Side-chain changes in a nanobody against an Fe2OG dioxygenase domain-containing protein

The target is an Fe2OG dioxygenase domain-containing protein from Betaproteobacteria.

Target sequence: MTAHLTDALLERGWVVDTTLFSREDVAALRVACEAEWRDGKFHEAATGRAEGQRRRAEIRSDSVLWLDEARPSPALSRYFAILDEIRVAVNRQLFLGLHDLEAHFAVFPEGTFYKKHLDRFRDDDARTLTAVLYLNEAWQPENGGQMRLYLDEDCTDYRDIEPEAGTLALFLSGRFWHEVLPARCPRLSVTGWFRRRNESLPW

Starting nanobody, numbered sequentially along the chain: EVQLVESGGGLVQPGRSLTLSCAASGSTIIDYIMGWYRQAPGKQRELVAALEGSRIYYADSVKGRFTISRDNAKNSIYLQMNSLRPEDTALYYCARLILNPIYRNYWGQGTQVTVSS

The two are predicted to dock like this:
């Protein structure tokens, strides 16, 4: 099924898929996410790096748990295997040079949000392709929490993506402004970023 | 407006060679991912060869037979196709791929390559 993804990414740079993750895959990830949340393992989303301004806490209000690719649980092993298939297919079809993946669980408690942003910082960020998998069963439109993906530079044309379990959104990290609208229910996701090698590094 | 125009396709016998050209206008090709794609009837588009600066890619099916090159003065890329096989029959497209916000990928109209006795 990766042909559909790569064709869409090649044509427009983003795609929404509901077929790659089974209901069982998503349920296992949701259970793992909820268990880690109950165990207090999450941290308020912290800046990994700032481009000279330190206002990241006012930009997003979610909590995250970074995932360990070296020792994945069974649920995470499936997640990483599927994303590796995407990486290979994308490299083959778009020549993007995706090297590795960083990923975290994210929880947006009731009333939280993420302001409009790009995932890639220009000078020293290797993030190239963003993948968001949603874990929320039977999400109702009145719950809010959509990811609003802006399709133009002026952020006037957009697509709202409901955070329904099994929905996978893929988009080029440096091309699409987006935000998470305020959620009225706890909102769970797994977010990954495929990265290129930085050309200024001695590799 | 960016335009990409392919040329050089045609009907050739197996084992022969063709050179495809892609001339760009409206913008430079320097610093962009430039690629050759092909699509046979009923098949998905396949990336055949690509370049970005000094990085070069070839699909396994064409390694050793095809060579991609660039001429910055003519704002063009080329695909030298040697030892052509019936399986290389396809519509060949030139593309410019862009990672940064606001820009979009640009495609040529395609040039047909048919390899047949």
């Amino acid at each position: 099924m990766t042909a559909h993804l790569t064709d869409a990414l090649l044509e427009r740079g983003w795609v929404v898929d509901t077929t790659l993750f089974s209901r069982e895959d998503v349920a296992a990830l949701r259970v793992a996410c909820e268990a880690e949340w109950r165990d207090g393992k999450f941290h308020e989303a912290a800046t990994g790096r700032a481009e000279g301004q330190r206002r990241r806490a006012e930009i997003r209000s979610d909590s995250v748990l970074w995932l360990d690719e070296a020792r994945p649980s069974p649920a995470l092993s499936r997640y990483f295997a599927i994303l590796d298939e995407i990486r290979v297919a994308v490299n083959r079809q778009l020549f993007l040079g995706l090297h590795d993946l960083e990923a975290h669980f994210a929880v947006f408690p009731e009333g939280t949000f993420y302001k409009k942003h790009l995932d890639r910082f220009r000078d020293d960020d290797a993030r190239t392709l963003t993948a968001v998998l949603y874990l929320n069963e039977a999400w109702q439109p009145e719950n809010g929490g959509q990811m609003r993906l802006y399709l133009d530079e002026d952020c006037t044309d957009y697509r709202d993506i409901e955070p329904e379990a099994g929905t996978l959104a893929l988009f080029l990290s440096g091309r699409f402004w987006h935000e998470v609208l305020p959620a009225r229910c706890p909102r769970l996701s797994v977010t990954g970023w495929f990265r290129r090698r930085n050309e200024s590094l001695p590799w | 407006e960016v335009q990409l125009v392919e040329s050089g396709g045609g009907l050739v016998q197996p084992g022969r060679s063709l050179t495809l050209s892609c001339a760009a206008s409206g913008s430079t090709i320097i610093d962009y991912i430039m690629g050759w794609y092909r699509q046979a009837p009923g098949k998905q588009r396949e990336l055949v060869a690509a370049l970005e600066g000094s990085r070069i890619y070839y699909a396994d099916s064409v390694k050793g037979r095809f060579t991609i090159s660039r001429d910055n003065a003519k704002n063009s890329i080329y695909l030298q196709m040697n030892s052509l096989r019936p399986e290389d029959t396809a519509l060949y497209y030139c593309a410019r791929l862009i990672l940064n916000p606001i820009y979009r990928n640009y495609w040529g109209q395609g040039t047909q390559v048919t390899v047949s006795s």

All structures and outcomes here are computed predictions, not measurements.

The first step is Tyr57→Pro in the binder's CDR2, where the tyrosine rests against target Phe95. If this change goes ahead, the starting design is predicted to be the better binder by far. The variant has no reliable placement on the target. Proline probably gives up the aromatic packing and may also distort the backbone. The starting sequence remains the working design.

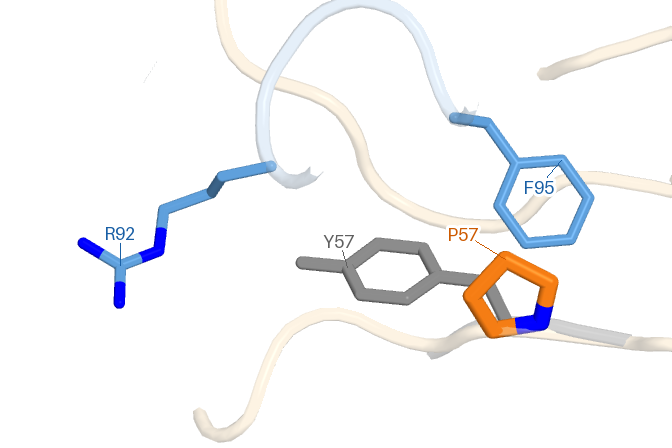
Tyr57→Pro laid onto the earlier design's pose, with the old side chain in gray, the new one in orange, and target Arg92 and Phe95 in blue. Each close-up shows one of several predicted models, with close polar atoms joined by dashes; the text goes by what most predictions agree on, which may be fewer bonds.

Leu99→Tyr changes a CDR3 residue that lies against target Arg196. Checked in silico, it looks like a downgrade. No dependable complex emerges, so the cause is uncertain, but a rigid ring may not fit where the smaller leucine does. Leu99 stays.

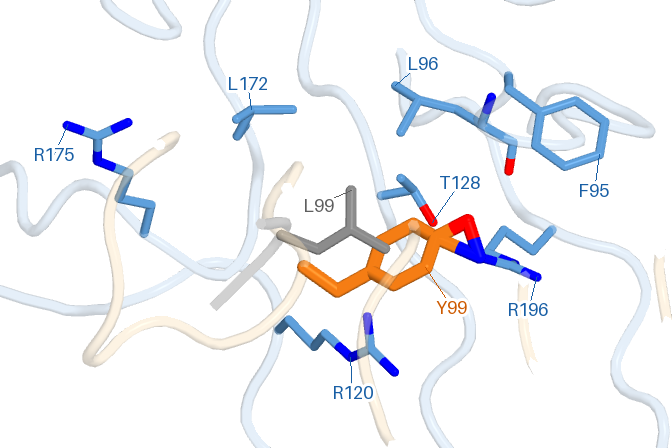
Leu99→Tyr among target residues including Leu96, Leu172 and Arg196.

Tyr57→Lys returns to the CDR2 tyrosine beside target Phe95. It would seem that this leaves predicted affinity far lower, and the change is dropped. The variant's position on the target is unresolved. Lysine has length but no flat face, and its charged tip is probably a poor neighbour for a phenyl ring.

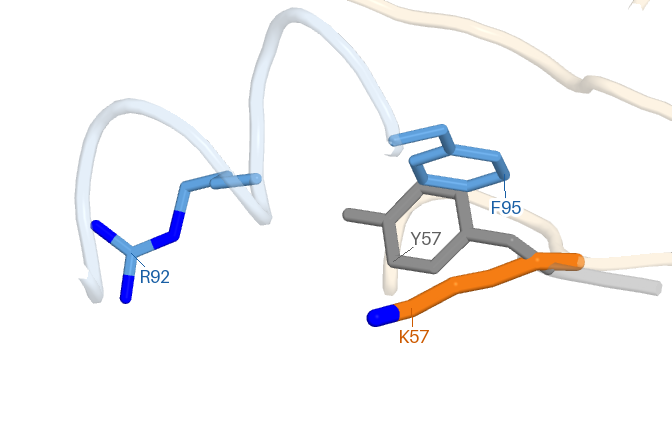
Tyr57→Lys beside target Arg92 and Phe95.

The next step is Arg55→Gly, also in CDR2. The arginine lies along target Phe95 and hydrogen-bonds to its backbone, while sitting near the like charge of target Arg196. The variant is expected to bind much more weakly than the working design, and it finds no convincing pose. Losing the packing and the hydrogen bond likely outweighs any relief from repulsion, so Arg55 is kept.

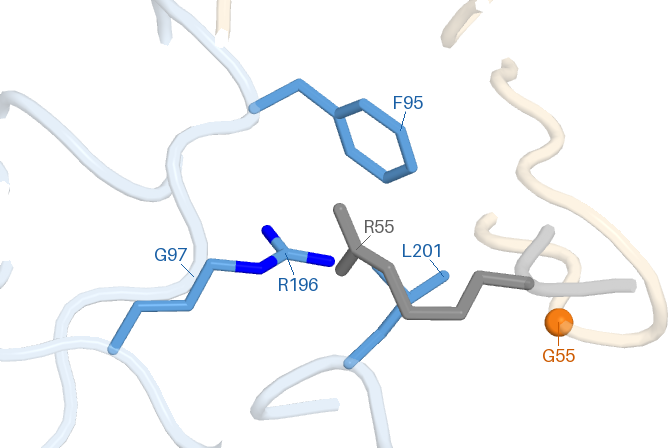
Arg55→Gly with target Phe95, Gly97, Arg196 and Leu201.

The binder is next altered by Arg55→Tyr, which puts a neutral ring in place of the arginine that holds target Phe95. Its modelled grip is greatly loosened, and the change is set aside. No new contacts can be assigned with confidence. Bulk alone seems insufficient, perhaps because a stiff ring cannot follow arginine's path to the target backbone.

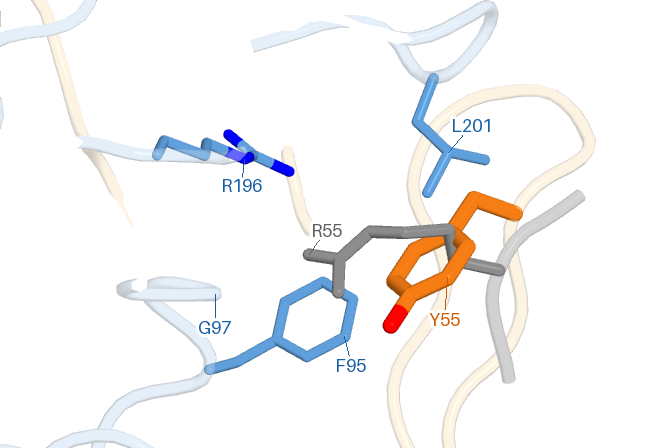
Arg55→Tyr near target Phe95, Gly97 and Arg196.

Tyr57→Ile swaps the CDR2 ring that touches target Phe95 for a branched aliphatic group. If it goes ahead, the working design is expected to remain much the better binder. How the variant would sit is unclear. With proline and lysine also disfavored, the position appears to need tyrosine's shape as well as its nonpolar surface. Tyr57 is retained.

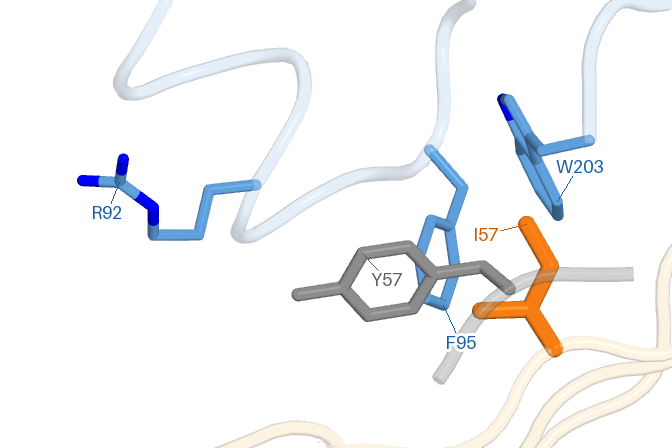
Tyr57→Ile with target Arg92, Phe95 and Trp203.

Ile98→Asp places a charge in CDR3, where the isoleucine only grazes target Leu172 and Arg175. Checked in silico, it looks like an upgrade, and Asp98 enters the working design. The aspartate makes only marginal contact with target Arg175, while binder Ile33 gains packing against target Leu96. An acid near a positive charge may suit this site better than a hydrophobic group with little to cover, though the direct contacts explain little.

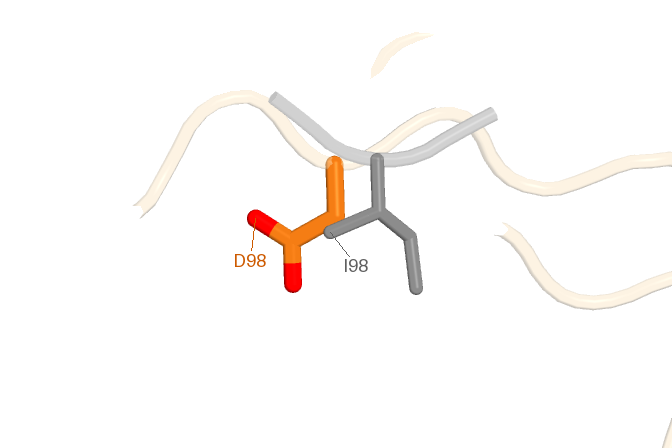
Ile98→Asp, with no target residue close enough to be drawn.

Ala50→Glu introduces an acid in CDR2, where the alanine's methyl group meets target Phe95. This would seem to leave computed affinity far lower, so Ala50 stays. The variant yields no trustworthy bound structure. Glutamate probably crowds the target's ring and brings a charge into a nonpolar contact.

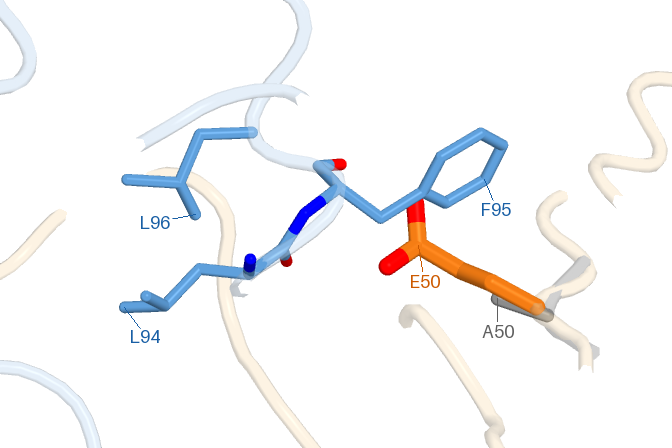
Ala50→Glu laid onto the earlier design's pose, with target Leu94, Phe95 and Leu96.

Tyr57→Lys is now tried with Asp98 present, the tyrosine still lying against target Phe95. The variant is predicted to bind far more weakly than the working design and is discarded. Its placement is again uncertain, which suggests that the gain in CDR3 cannot make up for the lost aromatic contact.

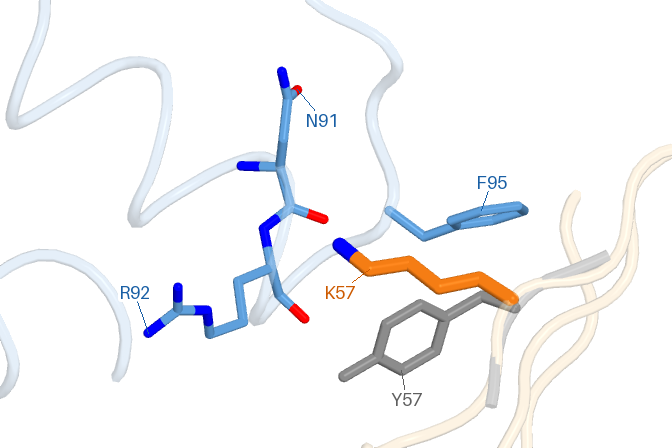
Tyr57→Lys laid onto the earlier design's pose, with target Asn91, Arg92 and Phe95.

The binder is then altered by Ile33→Phe, at a CDR1 residue that presses on target Phe95 and Leu96. Its predicted hold is thereby loosened sharply, and no clear binding arrangement remains. Both side chains are hydrophobic, so the likely difficulty is fitting a larger, flatter group into isoleucine's space. The working design keeps Ile33.

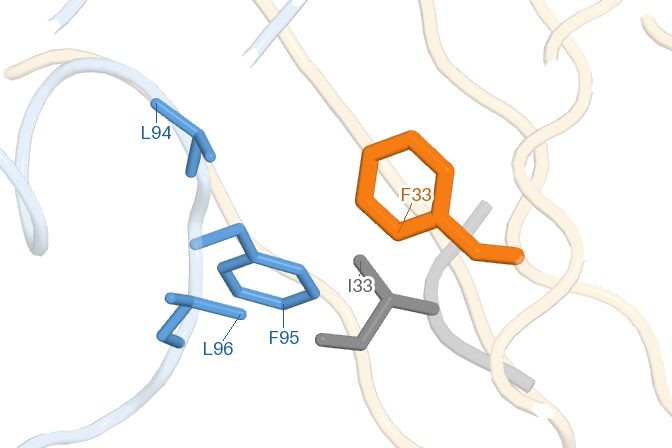
Ile33→Phe beside target Leu94, Phe95 and Leu96.

Glu52→Asp shortens the CDR2 acid that forms a salt bridge with target Arg196. If this change is made, the working design is predicted to be the better binder by a wide margin. The variant cannot be positioned reliably. The charge is the same, but one methylene less may leave it unable to reach its partner. Glu52 stays.

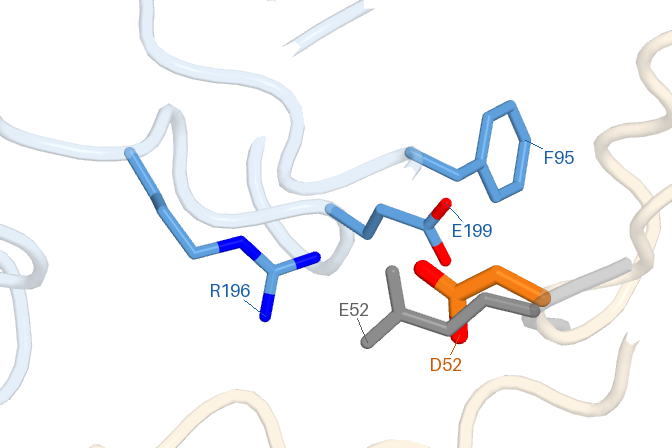
Glu52→Asp laid onto the earlier design's pose, with target Phe95, Arg196 and Glu199.

Arg55→Ser revisits the CDR2 arginine. In the current working design it keeps its packing and hydrogen bond with target Phe95, remains near target Arg196, and also forms a salt bridge with target Glu199. In silico, the change looks like a severe downgrade and is not adopted. There is no credible pose to inspect, but serine is probably too short to replace those contacts.

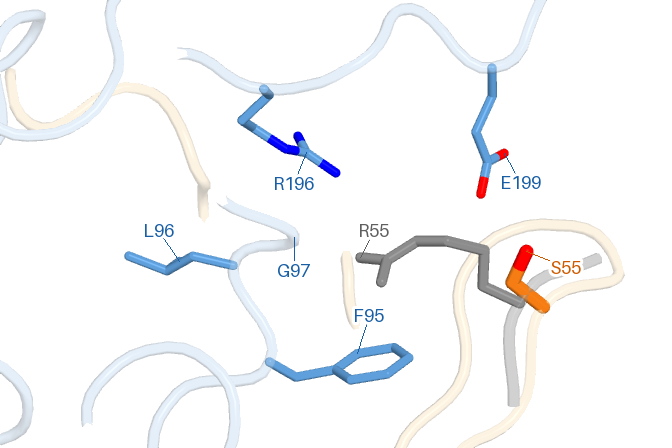
Arg55→Ser laid onto the earlier design's pose, with target Phe95, Arg196 and Glu199.

Asp98→Tyr puts a ring where the CDR3 aspartate just brushes target Arg175. It would seem that predicted affinity ends up lower, so Asp98 is carried forward. The tyrosine does pack against target Leu172 and Arg175, but binder Ile33 loses target Leu96, and the backbone of binder Arg45 loses its hydrogen bond to target Gln93. The added bulk may shift the nanobody, gaining local contact at the expense of the fit elsewhere.

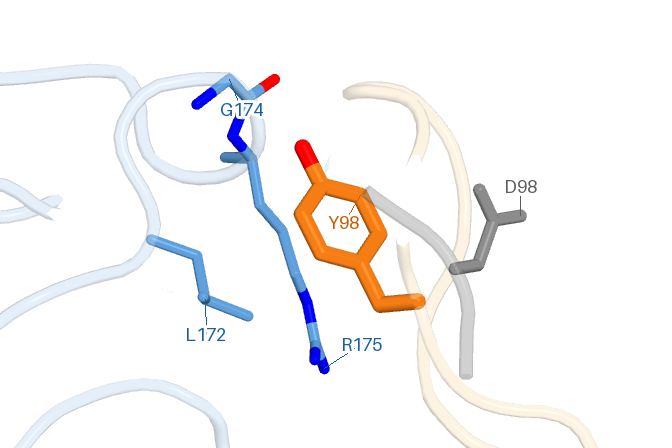
Asp98→Tyr with target Leu172, Gly174 and Arg175.

Tyr103→Gly removes a CDR3 ring that has only glancing contact with target Arg175. The variant is expected to bind more strongly than the working design, and takes its place. The backbones of binder Gly103 and Asp98 both gain hydrogen bonds to target Arg175. Glycine's small size and flexibility plausibly let the loop turn its main chain toward that arginine.

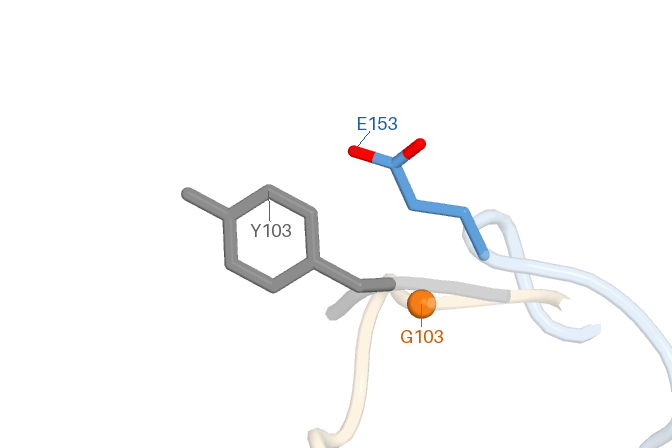
Tyr103→Gly with target Glu153.

The binder is altered next door by Ile102→Gly, removing a side chain that leans on target Glu153. Its modelled grip is thereby tightened, and Gly102 joins the working design. The glycine scarcely reaches target Glu153 and Arg175, and binder Leu99 loses its packing against target Thr128. These contacts do not explain the gain. Possibly the loop settles more easily without a hydrophobic group against an acid.

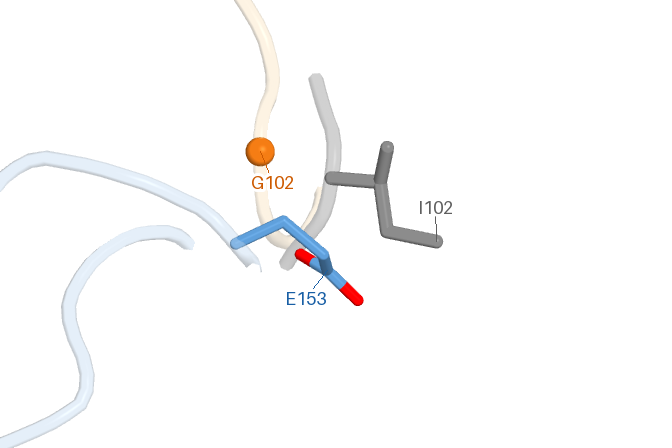
Ile102→Gly with target Glu153.

Arg55→Thr places a short, branched residue where the CDR2 arginine covers target Phe95 and bonds to its backbone, close to target Arg196. If it goes ahead, the working design is predicted to remain the better binder, so Arg55 stays. Threonine still touches Phe95 but lacks the hydrogen bond. Binder Ile33 also loses target Leu96, and binder Asn100 loses a hydrogen bond to target Arg120. The surviving packing may be why this setback is milder than those with glycine, tyrosine and serine, although those were made in earlier working designs.

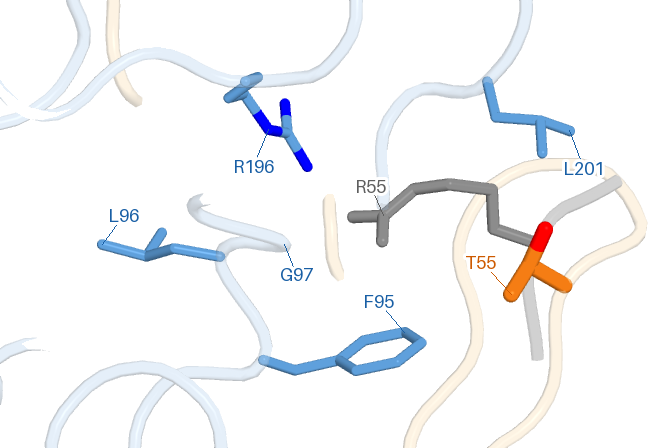
Arg55→Thr among target residues including Phe95, Leu96 and Arg196.

The best design overall carries Ile98→Asp, Ile102→Gly and Tyr103→Gly. It has a confidently modelled interface and is predicted to bind far better than the start.

Final sequence: EVQLVESGGGLVQPGRSLTLSCAASGSTIIDYIMGWYRQAPGKQRELVAALEGSRIYYADSVKGRFTISRDNAKNSIYLQMNSLRPEDTALYYCARLDLNPGGRNYWGQGTQVTVSS

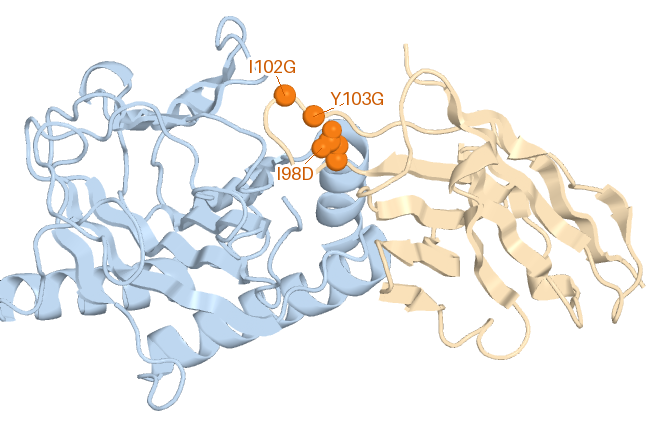
The whole final complex, with the target in pale blue, the binder in pale orange, and the side chains that differ from the start as orange spheres.

The predictions favor a close fit around target Phe95, supplied by a branched aliphatic residue at binder Ile33, a small one at Ala50, an aromatic ring at Tyr57, and a long hydrogen-bond donor at Arg55. Beside this cluster, they favor the full reach of binder Glu52 toward target Arg196. The final model also has binder Tyr37, Leu97 and Trp107 against target Leu10, and binder Arg45 paired with target Glu11, although no step tests those positions.

In the binder's CDR3, the predictions favor leucine over tyrosine at 99, which ends up against target Leu96 and Leu172. They also favor aspartate at 98 and glycines at 102 and 103, with the loop's backbone bonding to target Arg175. They argue against bulky hydrophobic groups at those three positions, against shortening the acid of the Arg196 salt bridge, and against crowding or stripping the side chains that surround target Phe95.